Researcher: The target is a KTSC domain-containing protein from Saprospiraceae: MRLLGTVPHQNALISVFKSNNKISIKIEVGPFEQHYKFLETEHLYDFESVKRFIDEEFISHSYAVFDQMNLKYQSICEQL

The starting minibinder is: SMIREEIIARIKEVLSLLPDDHEVARKAKRFLRKLLSIAEKGGKIDRHLVEMFKYYHARVSNTPEAKTDPNFQRADKLMSEIKELMEELQ

Co-folded model of the target and the binder:
Amino acid sequence: MRLLGTVPHQNALISVFKSNNKISIKIEVGPFEQHYKFLETEHLYDFESVKRFIDEEFISHSYAVFDQMNLKYQSICEQL
Amino acid sequence: SMIREEIIARIKEVLSLLPDDHEVARKAKRFLRKLLSIAEKGGKIDRHLVEMFKYYHARVSNTPEAKTDPNFQRADKLMSEIKELMEELQ
Repeated sequence: MRLLGTVPHQNALISVFKSNNKISIKIEVGPFEQHYKFLETEHLYDFESVKRFIDEEFISHSYAVFDQMNLKYQSICEQL
Repeated sequence: SMIREEIIARIKEVLSLLPDDHEVARKAKRFLRKLLSIAEKGGKIDRHLVEMFKYYHARVSNTPEAKTDPNFQRADKLMSEIKELMEELQ
């Protein structure tokens, strides 16, 4: 697995990886991360082509998912 | 310690700047009140608390208000400073 690049976005870290015929996008914020794995295609094969999909909608959706992760995470933390 | 007092002062200012009727701000403030209580009682600000702080800071930074509202902008800057101070305590 090879790091193709990072996309800085304020206080989140977005990393793009390539492994043979797969492209991976990882987004990390605090104790959470999301990992998206795709098969390589003519539209998704290098850092620049992936970067086009890491737009405002992608970021907004990722934070909505993180919010749900945090709800459960906090519920668990309160029992510890 | 002087670092701990600097963290406390900045948390209090963030709490005064952020509104209670904004969903993201309200949730961040709930966490910050817990962190403030721990800091004021001399409790340990451990790695878990630092990681949770990073999450809430990122969430505040990603609001539209962080680009347009002076209170959110100031709060965002203060949260960056708090993060640095907490890392220094580690």

Modeller: Every structure and binding effect discussed here is a computer prediction, not a measurement.

Researcher: What does Y55→W do in the binder's third helix?

Modeller: It is predicted to be helpful. Y55 lies against the target's V29, F32, F66 and N70 and hydrogen-bonds to D67. Tryptophan gives up that bond but keeps the packing and extends it to Y63 and D67. Its broader ring probably covers this largely hydrophobic patch better. This candidate becomes the parent, the design that further mutations build on.

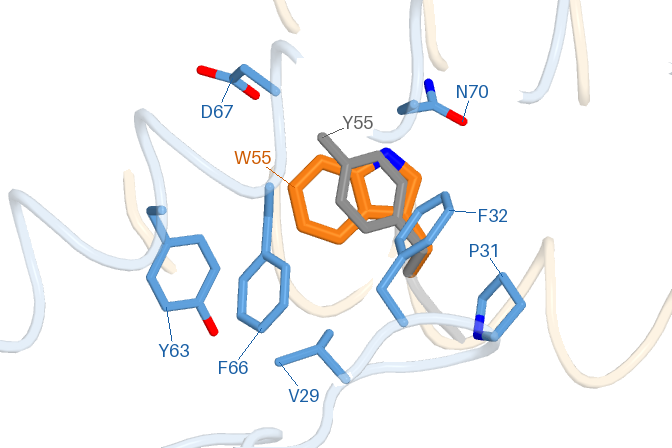
Y55→W amid V29, F32, Y63, F66 and N70, with the old side chain gray, the new one orange and target residues blue. In every panel, a dashed line is a polar contact in that particular model; the text follows the consensus of the predictions, so the two can differ.

Researcher: How about E51→Q, A58→P and K83→N together?

Modeller: That candidate is predicted to bind much more weakly. In the parent, E51 touches the target's P31, while A58 and, faintly, K83 meet N11. No reliable bound arrangement emerges afterwards. Proline could disrupt the third helix, but the blame can't be assigned to one mutation.

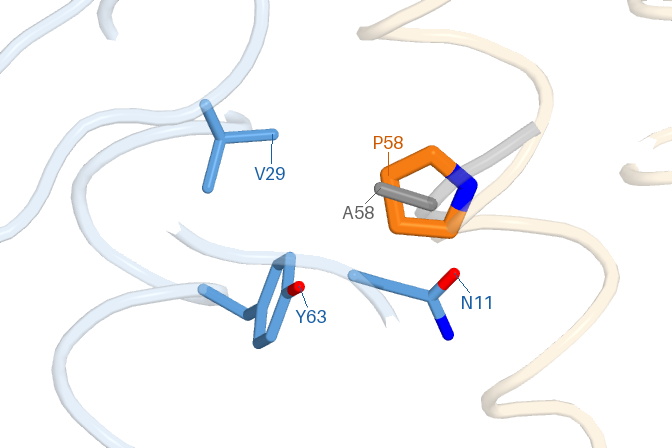
A58→P beside target residues N11, V29 and Y63.

Researcher: And Y56→I, also on the third helix?

Modeller: It is predicted to be harmful. Y56 hydrogen-bonds to the target's N70, whereas isoleucine makes no lasting contact. The shorter, nonpolar side chain presumably can neither reach that amide nor pair with it.

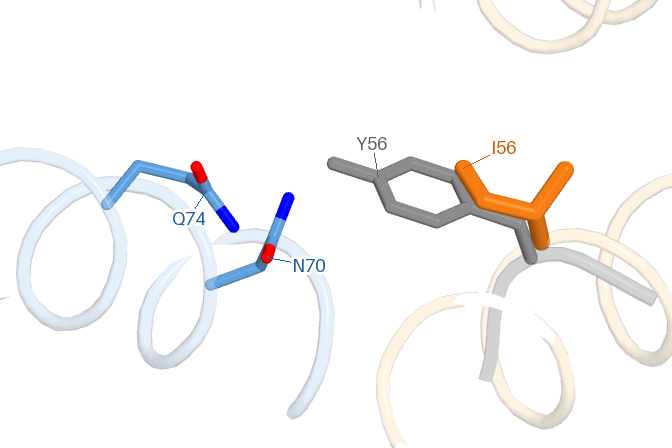
Y56→I near the target's N70 and Q74.

Researcher: What happens with N62→H?

Modeller: The prediction is tighter binding, so H62 joins W55 in the parent. Both asparagine and histidine rest against the target's Y63. A flat imidazole ring may suit that aromatic neighbor better, though the unchanged contacts don't establish why.

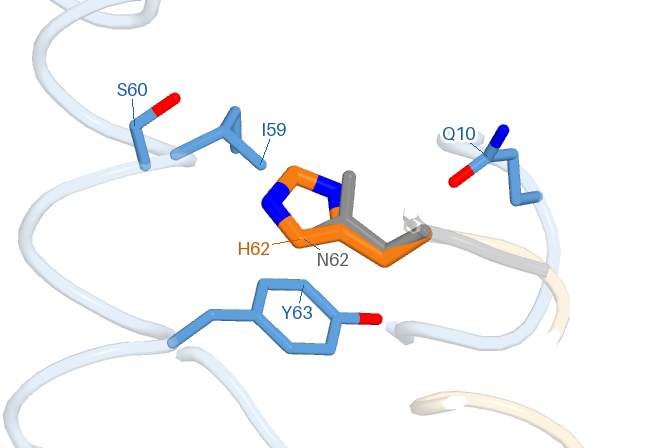
N62→H with the target's Q10, I59, S60 and Y63.

Researcher: Suppose we combine R59→Q, H62→E and K83→H.

Modeller: Weaker binding is predicted. The binder's R59 loses its salt bridge to the target's D67, with glutamine leaning on Y63 instead. E62 leaves Y63 and only grazes Q10 and N11, and H83 has no stable partner. The binder also shifts: its R30 now pairs with D67, while packing on P31 and Y73 is lost. Any of these changes could contribute.

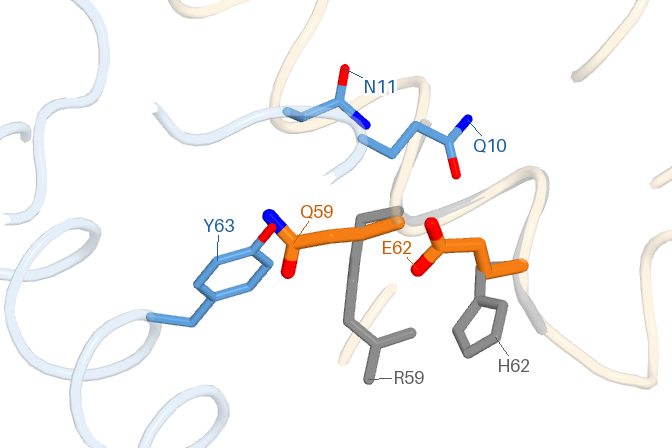
H62→E and R59→Q near the target's Q10, N11 and Y63, with the old binder overlaid on the new pose.

Researcher: What about E51→N alone?

Modeller: It is predicted to be harmless, with no clear gain, so the parent stays. Asparagine sits against the target's P31 as glutamate does, suggesting that this loop contact needs neither the charge nor the length.

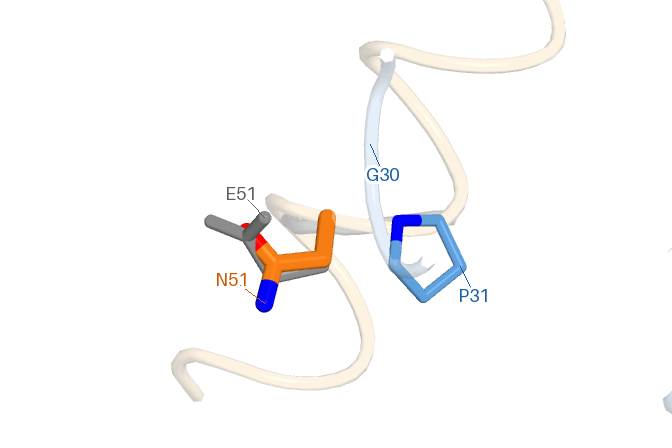
E51→N beside the target's G30 and P31.

Researcher: How do E51→D, A58→S and S61→G fare?

Modeller: Together they are predicted to be helpful, and all three enter the parent. D51 touches the target's G30 as well as P31. S58 keeps alanine's contact with N11, and adds hydrogen bonds to Y63 and the Q10 backbone. G61 gives up serine's bond to N11, but the binder's H57 and K83 each gain one there. A richer polar network plausibly helps, although no mutation earns the credit alone.

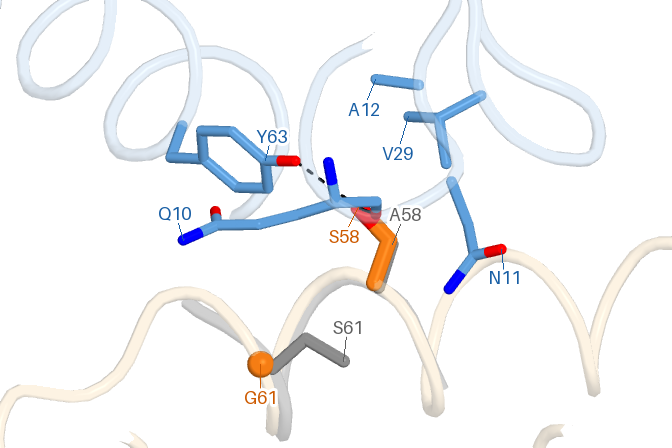
A58→S and S61→G near the target's Q10, N11 and Y63.

Researcher: Next, D51→F, W55→F and G61→S?

Modeller: This candidate is predicted to bind far more weakly. F51 keeps the target's P31 but loses G30, and F55 no longer reaches V29 or Y63. S61 regains its bond to N11, while the binder's S58 switches from the backbone of Q10 to that of N11. The smaller ring at 55 may underfill its patch, but the effects are entangled.

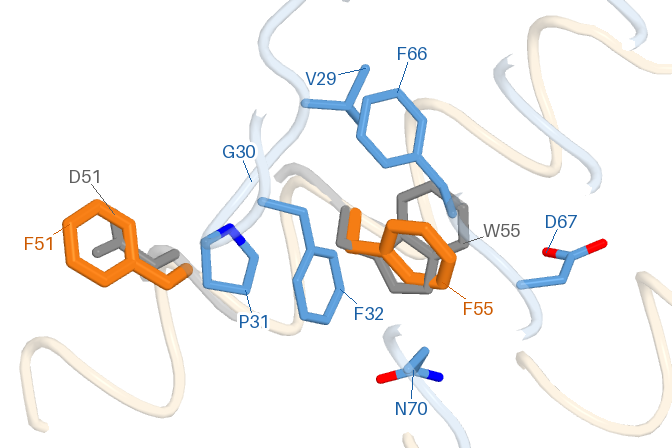
W55→F and D51→F with the target's V29, G30, P31, F32 and F66.

Researcher: What comes of H48→V, Y56→I and K67→Y in the binder?

Modeller: The set is predicted to be very harmful. H48 packs against and hydrogen-bonds to the target's Y73, which valine scarcely reaches. I56 again lacks the bond to N70. Binder position 67, on the fourth helix, goes from no persistent contact to brushing Q10. Y56→I is unfavorable alone in an earlier parent, but the other mutations' shares are unknown.

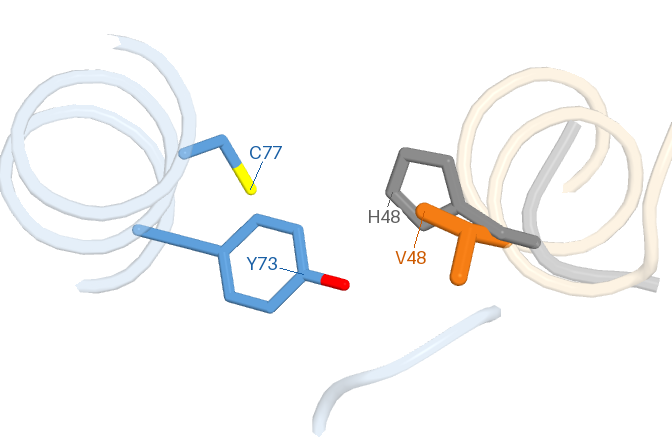
H48→V near the target's Y73 and C77.

Researcher: And K83→F, on the fifth helix?

Modeller: Predicted binding is essentially unchanged, and the parent is kept. Lysine's hydrogen bond to the target's N11 disappears, and phenylalanine finds no regular partner. That bond therefore seems dispensable, perhaps because the binder's H57 and S58 already attend to N11.

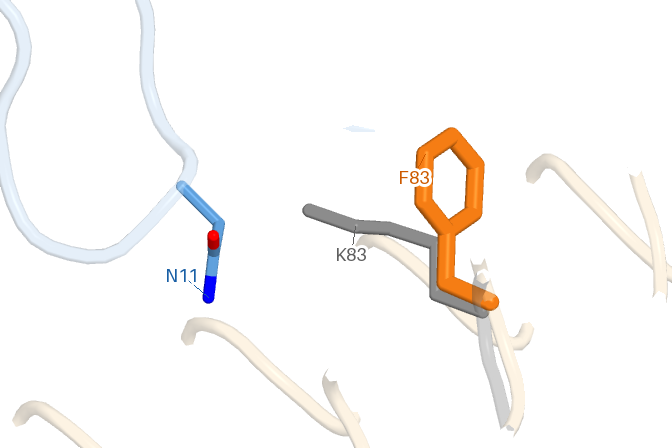
K83→F near the target's N11.

Researcher: What does H62→L do?

Modeller: Much weaker binding is predicted. In this parent, H62 both contacts the target's Y63 and hydrogen-bonds to Q10. Leucine retains only the packing, and the binder's H57 and S58 lose their bonds to N11 and Q10. Hydrophobic contact alone seems insufficient beside this polar loop.

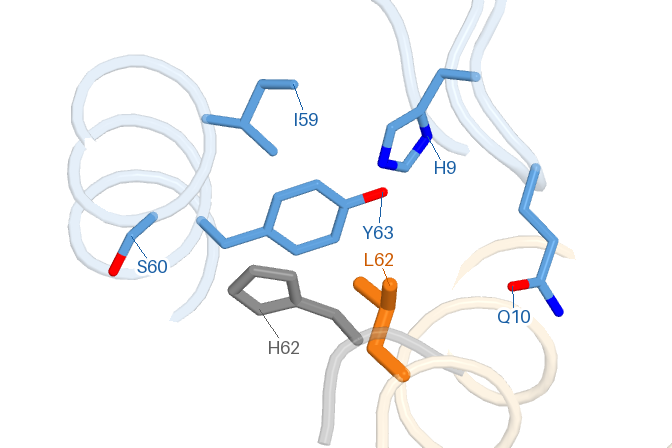
H62→L with the target's H9, Q10, I59 and Y63.

Researcher: How does M52→F turn out?

Modeller: It is predicted to be strongly harmful. Methionine spans the target's P31 and Y73. Phenylalanine abandons P31 and lies against Y73, Q74 and C77, while the binder's H48 loses its hold on Y73. The rigid ring probably displaces a neighbor that flexible methionine accommodates.

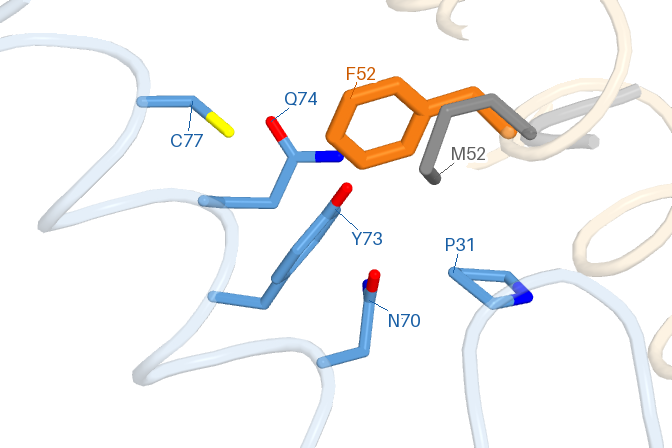
M52→F among the target's P31, Y73, Q74 and C77.

Researcher: Take D51→P, H57→Q and R59→K together.

Modeller: The candidate is predicted to bind much more weakly. The original residues engage the target's G30 and P31, N11, and D67 respectively, but the mutant has no dependable docked structure to compare. Proline may distort the helix, and lysine keeps arginine's charge without its geometry. Neither explanation is isolated here.

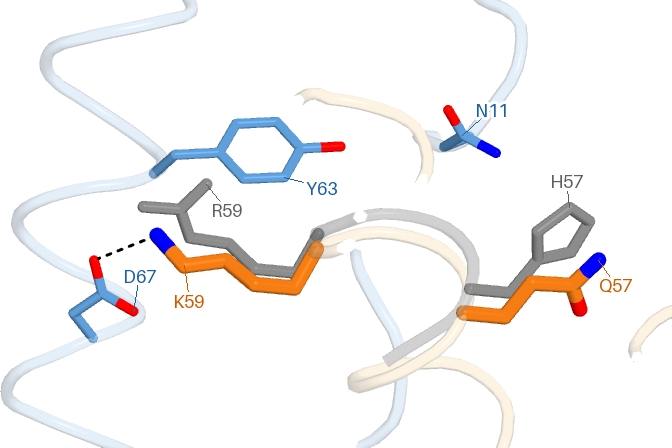
R59→K and H57→Q near the target's N11, Y63 and D67.

Researcher: What about Y56→F?

Modeller: The predictions mark it as harmful. Phenylalanine keeps the ring but lacks the hydroxyl, so the hydrogen bond to the target's N70 gives way to glancing contact with N70 and Q74. Alongside the isoleucine result, this suggests that the hydroxyl matters.

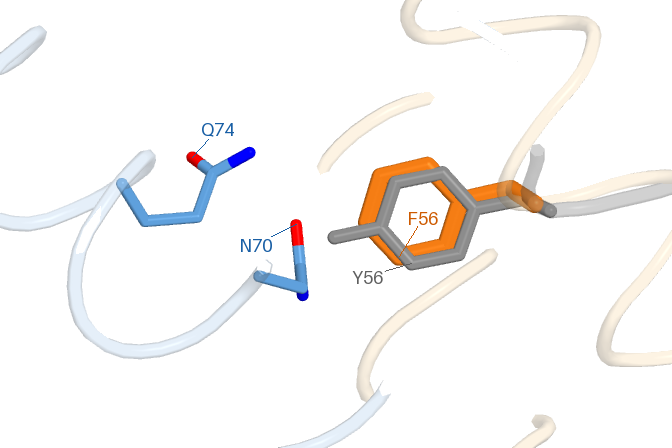
Y56→F beside the target's N70 and Q74.

Researcher: And D51→N?

Modeller: That one is predicted to be neutral, and D51 stays. Both residues lie against the target's G30 and P31, so the negative charge again appears unnecessary.

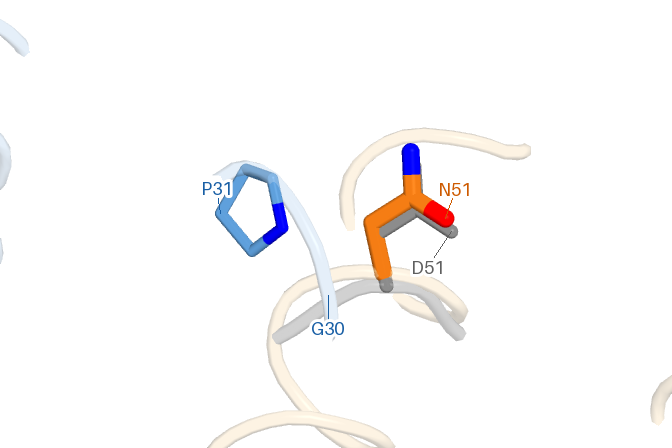
D51→N against the target's G30 and P31.

Researcher: What is the effect of S58→Q?

Modeller: Binding is predicted to weaken sharply. Glutamine reaches the target's V29 and bonds to the backbone at N11 and G30, but forfeits serine's bonds to Q10 and Y63. The binder's H57 and K83 also lose their bonds to N11. The longer side chain likely crowds a site where serine fits.

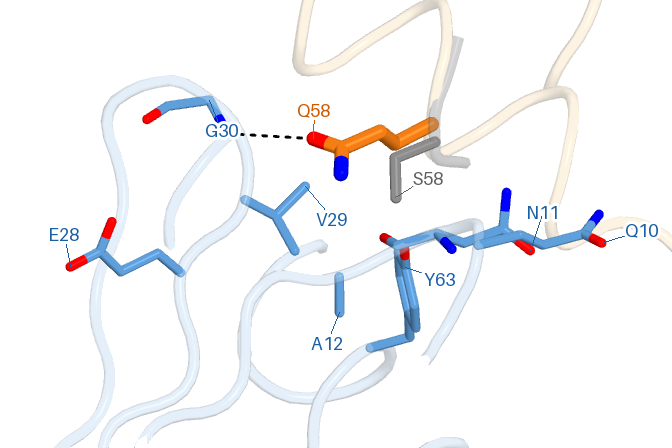
S58→Q among the target's Q10, N11, V29, G30 and Y63.

Researcher: How does R59→M do?

Modeller: It is predicted to be very harmful. Uncharged methionine cannot form arginine's salt bridge with the target's D67, and only skims D67 and Y63. The binder's K27 pairs with D67 instead, apparently without compensating, so the placement of the charge seems to count.

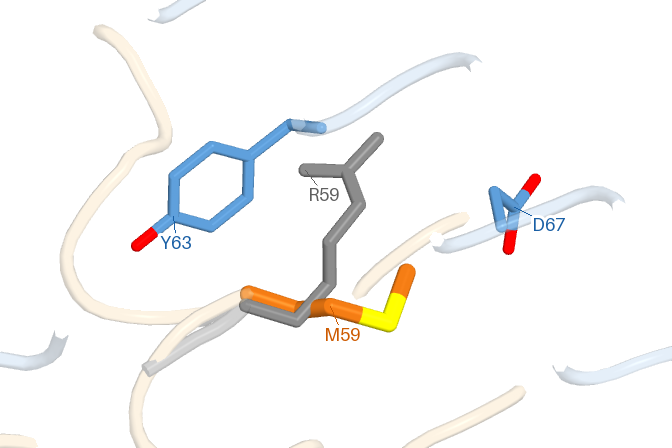
R59→M near the target's Y63 and D67.

Researcher: And Y56→M?

Modeller: The model expects weaker binding. Methionine loses tyrosine's hydrogen bond to the target's N70 and settles on no other contact. Branched, aromatic and flexible nonpolar replacements all fall short, consistent with a need for that bond.

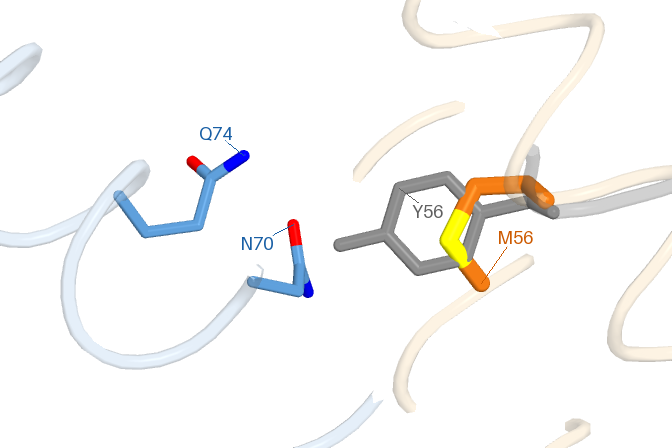
Y56→M near the target's N70 and Q74.

Researcher: Which design comes out best overall?

Modeller: The one carrying E51→D, Y55→W, A58→S, S61→G and N62→H. It is predicted to bind far more tightly than the start, with a confidently modelled interface.

Its sequence is: SMIREEIIARIKEVLSLLPDDHEVARKAKRFLRKLLSIAEKGGKIDRHLVDMFKWYHSRVGHTPEAKTDPNFQRADKLMSEIKELMEELQ

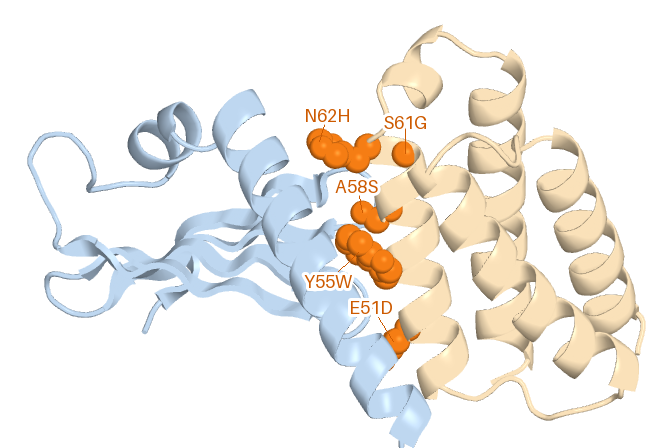
The final complex, with the target pale blue, the binder pale orange and side chains that differ from the start as orange spheres.

Researcher: What does this target want from a binder?

Modeller: The predictions favor one main helix with a broad aromatic at its center, W55, covering the target's V29, F32, Y63 and F66. Around it they favor a flexible M52 between P31 and Y73, the Y56 hydroxyl for N70, and the R59 charge for D67. The target's Q10 and N11 loop suits a small, polar S58 and a hydrogen-bonding H62. The binder's H48 and H57 bond to Y73 and N11, though neither is changed alone. Binder position 51 accepts aspartate, asparagine or glutamate, and the K83 bond looks optional.

The predictions argue against added bulk at 52 or 58, nonpolar replacements at 56, 59 or 62 and, more tentatively, proline within this helix.